The starting design is an antibody Fv set against loops, a strand and short helices of its target, a SAM-dependent MTase RsmB/NOP-type domain-containing protein from unclassified Desulfobacteraceae.

Target: MTGPRKAKLVELQKRTILRGYDLLKVKGTMVYATCTYHPLENEAVVDYLLKNREAELLPIETGPAGEPGLTQWQKEHYDRSLQKTVRFYPHRLDSVGFFMARIGKPG

Starting design: VH: EVQLVESGGGLVQPGGSLRLSCAASGFTFSIYDMVWVRQAPGKGLEWVAFISYNGRFKYYADTMKGRFTISRDNSKNTLYLQMNSLRAEDTAVYYCTREDLSPKTLGVWGQGTLVTVSS VL: DIQMTQSPSSLSASVGDRVTITCSASSSVSYLYWYQQKPGKSPKPWIYRATKLHSGVPSRFSGSGSGTDFTLTISSLQPEDFATYYCQHQGVDTDTFGQGTKVEIK

Binder residues are marked heavy or light and numbered sequentially along each chain; unmarked residues are the target's. Heavy E99 and light D95 form salt bridges with R80, heavy-chain aromatics lie against P59 and P68, and both chains meet E54. All structures and binding changes here are computed predictions, not measurements.

Problem 1. Heavy L101 rests against E56, and heavy S102 hydrogen-bonds to the E54 backbone. What is your verdict on heavy L to Y at position 101 with S to N at 102: help, hindrance or neither?

Solution. A large predicted hindrance. The model finds no reliable placement, perhaps because the larger side chains crowd the target.

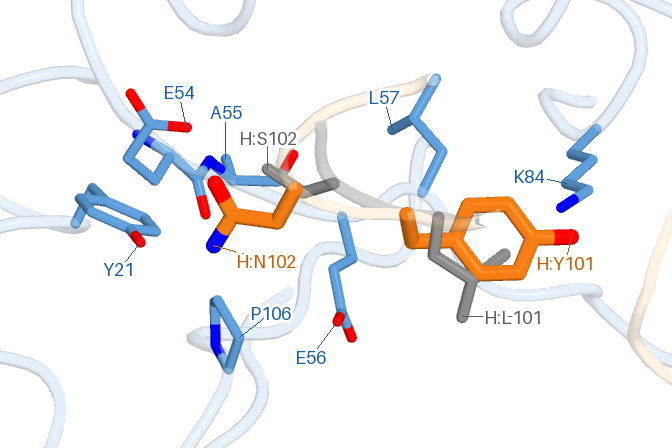
Heavy L to Y at 101 and S to N at 102, overlaid on the earlier pose near E54 and E56, with old side chains gray, new ones orange and target residues blue. The close-ups each come from a single predicted structure, whose polar contacts are dashed; the text goes by what most predictions agree on, which may be fewer bonds.

Problem 2. Heavy K104 pairs with D79 and touches S81; the light G91 backbone hydrogen-bonds to R80. Imagine heavy K to H at position 104 with light G to E at 91. How would affinity compare?

Solution. Predicted affinity is far lower, and the pose is uncertain. Mostly neutral histidine probably weakens the salt bridge, while glutamate may not fit where glycine does.

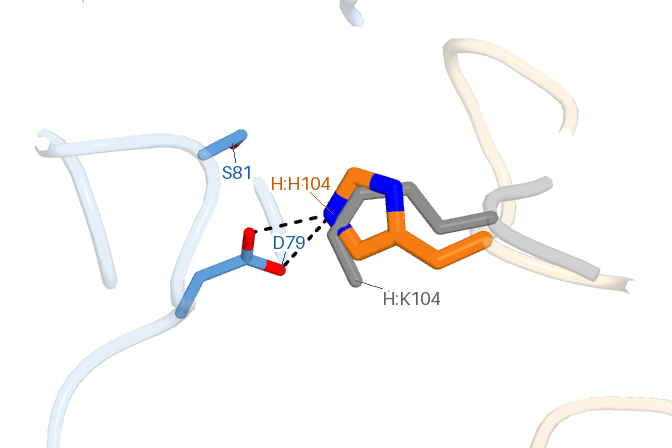
Heavy K to H at 104, beside D79 and S81.

Problem 3. Heavy L101 contacts E56; light Y31 hydrogen-bonds to D47 and touches K51 and D79. Is a design with heavy L to A at position 101 and light Y to E at 31 better, worse or the same?

Solution. Far worse in the model, with no dependable pose. Alanine may sacrifice packing, and glutamate may repel the two aspartates.

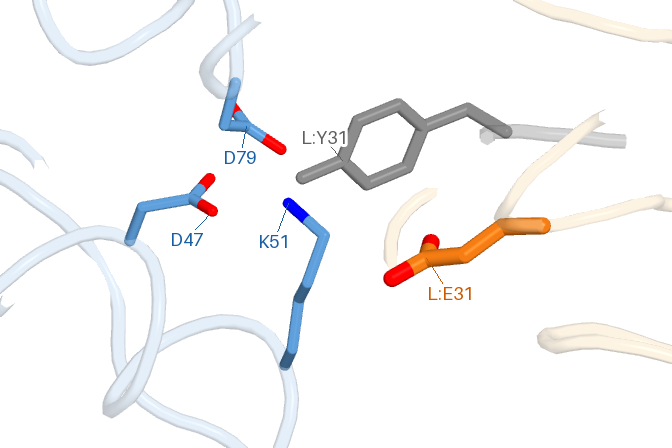
Light Y to E at 31, near D47, K51 and D79.

Problem 4. Light S30 and light D93 make no lasting target contact. Do light S to D at position 30 and D to E at 93 make a better or worse binder?

Solution. A better predicted binder, and both swaps carry forward. Light D30 grazes H77, light E93 stays free, and the light V92 backbone gains a hydrogen bond to R80. The benefit may come indirectly, through loop positioning.

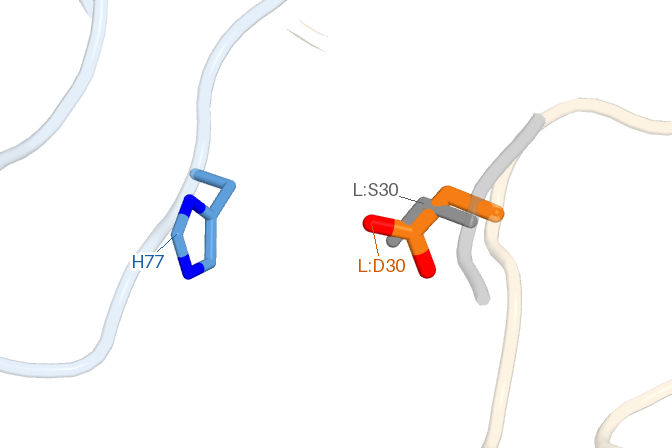
Light S to D at 30, near H77.

Problem 5. Heavy S102 now hydrogen-bonds to the E54 and A55 backbones and touches E56; heavy P103 has no steady partner. Is heavy S to M at position 102 with P to K at 103 bad news?

Solution. Yes, predicted binding falls. Methionine lies against E54, A55 and P106 without those hydrogen bonds, and lysine finds no partner. Heavy K104 loses its packing and light Y31 its bond to D47, suggesting that added bulk shifts the interface.

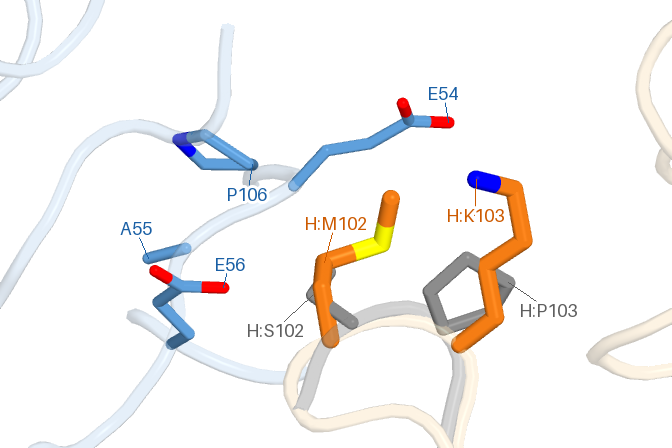
Heavy S to M at 102 and P to K at 103, near E54, A55 and P106.

Problem 6. Heavy I31 touches P59 and bonds through its backbone to K84; heavy F57 covers P68 and Q83. True or false: heavy I to V at position 31 with F to Y at 57 boosts affinity.

Solution. False; predicted affinity drops sharply. Valine keeps P59 but loses the K84 bond, tyrosine keeps only Q83, and heavy Y59 loses a hydrogen bond to Q83. Even conservative swaps seem to disturb this fit.

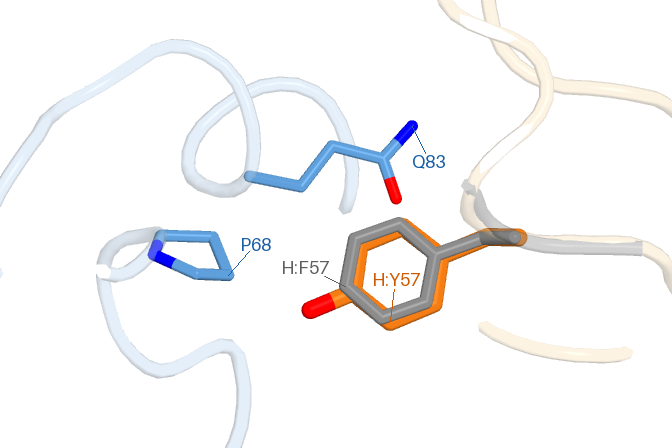
Heavy F to Y at 57, beside P68 and Q83.

Problem 7. Heavy P103 is unengaged; light Y31 hydrogen-bonds to D47 and D79 and leans on K51. Are heavy P to K at position 103 and light Y to F at 31 a help or a hindrance?

Solution. A predicted help, giving the best design so far. Lysine brushes E54, phenylalanine retains only K51, and heavy S102 trades its earlier contacts for packing against E54. Light D30 gains a salt bridge to K51, which may outweigh the lost hydrogen bonds.

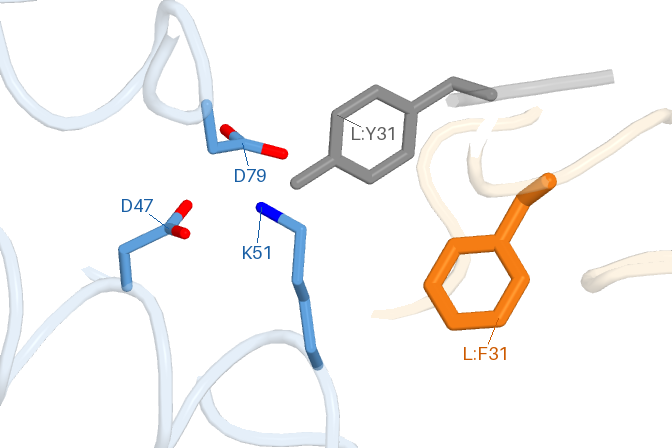
Light Y to F at 31, near D47, K51 and D79.

Problem 8. Light D30 pairs with K51, light Y48 hydrogen-bonds to E54, and light R49 to the L50, K51 and R53 backbones. Imagine light D to E at position 30, Y to G at 48 and R to I at 49. How would affinity compare?

Solution. Modelled affinity is far lower. Glutamate loses the salt bridge, glycine loses E54, and isoleucine only skims L50 and D79. New contacts, including a heavy K103 salt bridge to E54, apparently cannot replace that polar network.

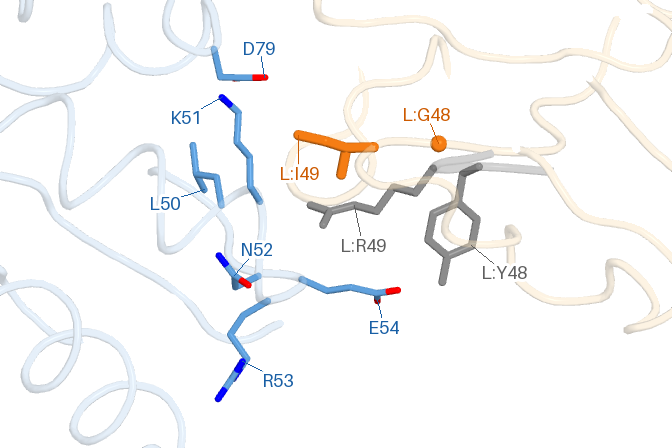
Light Y to G at 48 and R to I at 49, near L50 through E54.

Problem 9. Heavy I31 meets P59 and K84, and heavy S102 touches E54. Is heavy I to D at position 31 with S to R at 102 better, worse or the same?

Solution. Far worse by prediction, with no trustworthy pose. Aspartate probably suits the nonpolar proline ring poorly, and arginine may be too large despite the nearby acids.

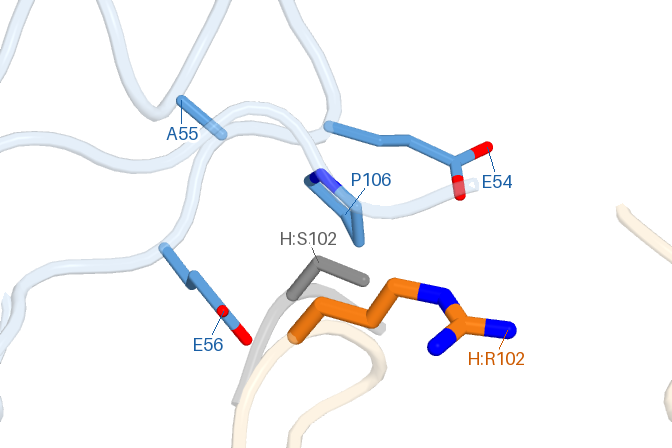
Heavy S to R at 102, near E54, E56 and P106.

Problem 10. Heavy F50 lies against R80, and heavy Y53 against P59 and K84. Do heavy F to N at position 50 and Y to G at 53 make a better or worse binder?

Solution. A much worse predicted binder. Asparagine hardly reaches R80 and glycine holds nothing. Although heavy Y59 now meets R80, removing two rings probably costs too much packing.

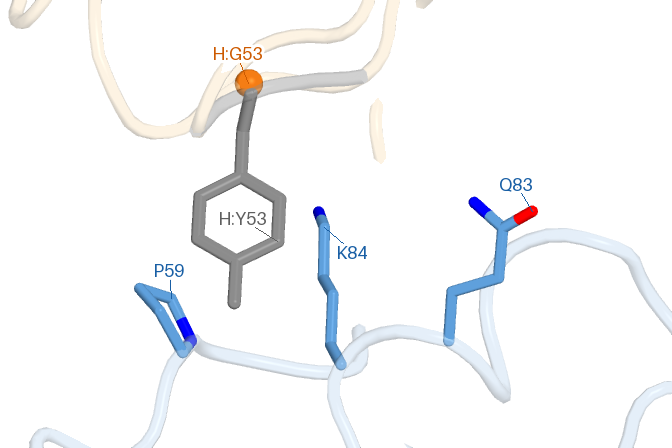
Heavy Y to G at 53, near P59, Q83 and K84.

Problem 11. Heavy Y53 contacts P59 and K84, heavy S102 contacts E54, and heavy T105 has no steady partner. Are heavy Y to W at position 53, S to A at 102 and T to G at 105 bad news?

Solution. No, good news for predicted binding, and all three are kept. Tryptophan adds E61 packing and a hydrogen bond to Q83, which heavy D33 now also bonds. Alanine adds P106, while glycine stays unengaged. The broader ring plausibly helps, but no swap is tested alone.

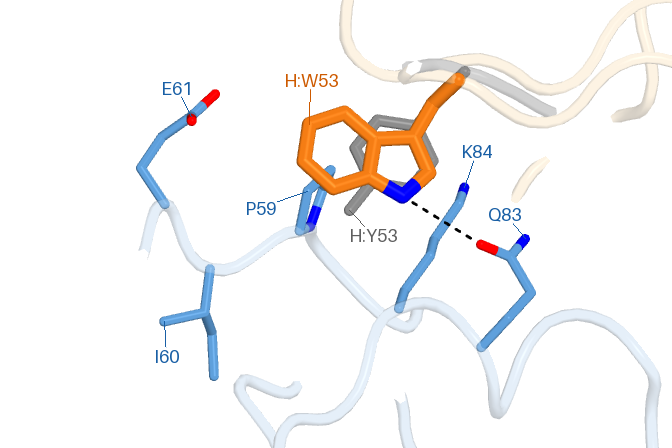
Heavy Y to W at 53, among P59, E61, Q83 and K84.

Problem 12. Heavy S52 grazes Q83, heavy F57 covers P68 and Q83, and heavy L101 meets E56. True or false: heavy S to A at position 52, F to Y at 57 and L to V at 101 boost affinity.

Solution. False; computed affinity falls steeply. The swapped residues keep their contacts, so these offer no explanation. Elsewhere, heavy R56 loses E67 and P68, and heavy I31 its K84 bond, suggesting displaced loops.

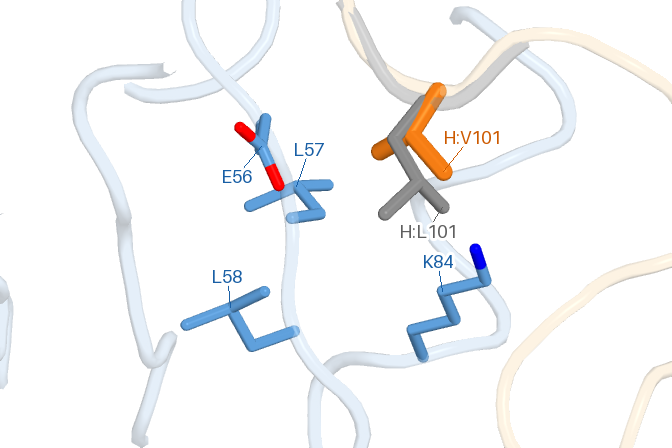
Heavy L to V at 101, near E56, L57 and L58.

Problem 13. Light F31 touches K51; light R49 bonds to the L50 and R53 backbones and touches E54. What is your verdict on light F to H at position 31 with R to L at 49?

Solution. A predicted hindrance. Neither new residue holds the target, and heavy D33 and heavy W53 lose their Q83 bonds. Leucine's side chain cannot donate hydrogen bonds, which likely contributes.

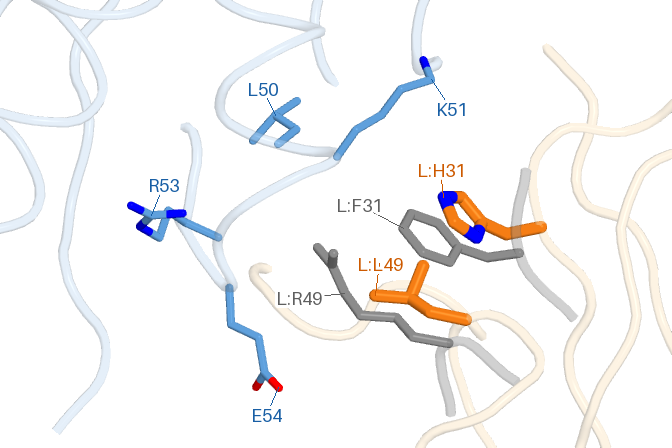
Light F to H at 31 and R to L at 49, near L50, K51, R53 and E54.

Problem 14. Heavy F50 rests on R80; light Y48 touches and hydrogen-bonds to E54. Imagine heavy F to L at position 50 with light Y to N at 48. How would affinity compare?

Solution. Expected affinity is lower. Leucine still meets R80, but asparagine seems too short for E54. The D79 salt bridge also passes from heavy K104 to heavy K103, hinting at a loop shift.

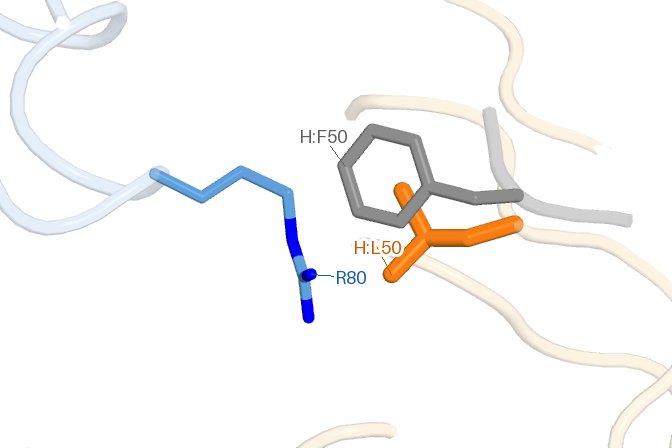
Heavy F to L at 50, beside R80.

Problem 15. Heavy I31 meets P59 and K84, heavy A102 meets E54 and P106, and heavy K103 brushes E54. Is a design with heavy I to V at position 31, A to L at 102 and K to R at 103 better, worse or the same?

Solution. Far worse in the model, without a reliable pose. Crowding at heavy 102 would fit the other enlargements there, though valine at heavy 31 also appears in an earlier loss.

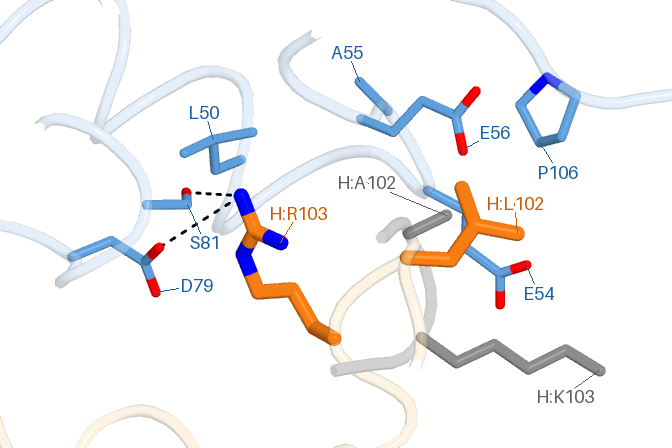
Heavy A to L at 102 and K to R at 103, near E54, D79 and P106.

The best design overall comes from Problem 11 and is predicted to bind far better than the start, with a confidently modelled interface. It carries heavy W53, A102, K103 and G105, and light D30, F31 and E93.

Final design: VH: EVQLVESGGGLVQPGGSLRLSCAASGFTFSIYDMVWVRQAPGKGLEWVAFISWNGRFKYYADTMKGRFTISRDNSKNTLYLQMNSLRAEDTAVYYCTREDLAKKGLGVWGQGTLVTVSS VL: DIQMTQSPSSLSASVGDRVTITCSASSSVDFLYWYQQKPGKSPKPWIYRATKLHSGVPSRFSGSGSGTDFTLTISSLQPEDFATYYCQHQGVETDTFGQGTKVEIK

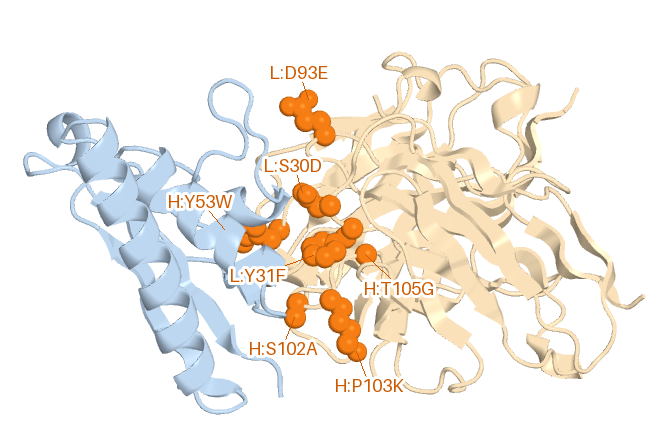
The final complex, with the target pale blue, the binder pale orange and changed side chains as orange spheres.

The predictions favor broad nonpolar packing around P59 and P68: isoleucine at heavy 31, tryptophan at heavy 53 and phenylalanine at heavy 57. Near E54 and E56, they favor leucine at heavy 101 beside a small residue at heavy 102, plus long hydrogen-bond donors, light Y48 and light R49.

The favored interface also matches charges. Heavy E99 and light D95 hold R80 alongside heavy F50, light D30 holds K51 alongside light F31, heavy K104 pairs with D79, and heavy R56 with E67.

Because swaps always come in groups, these individual preferences are inferences. The predictions disfavor bulk at heavy 102, acids at position 31 of either chain, and trading interface rings or light R49 for shorter side chains.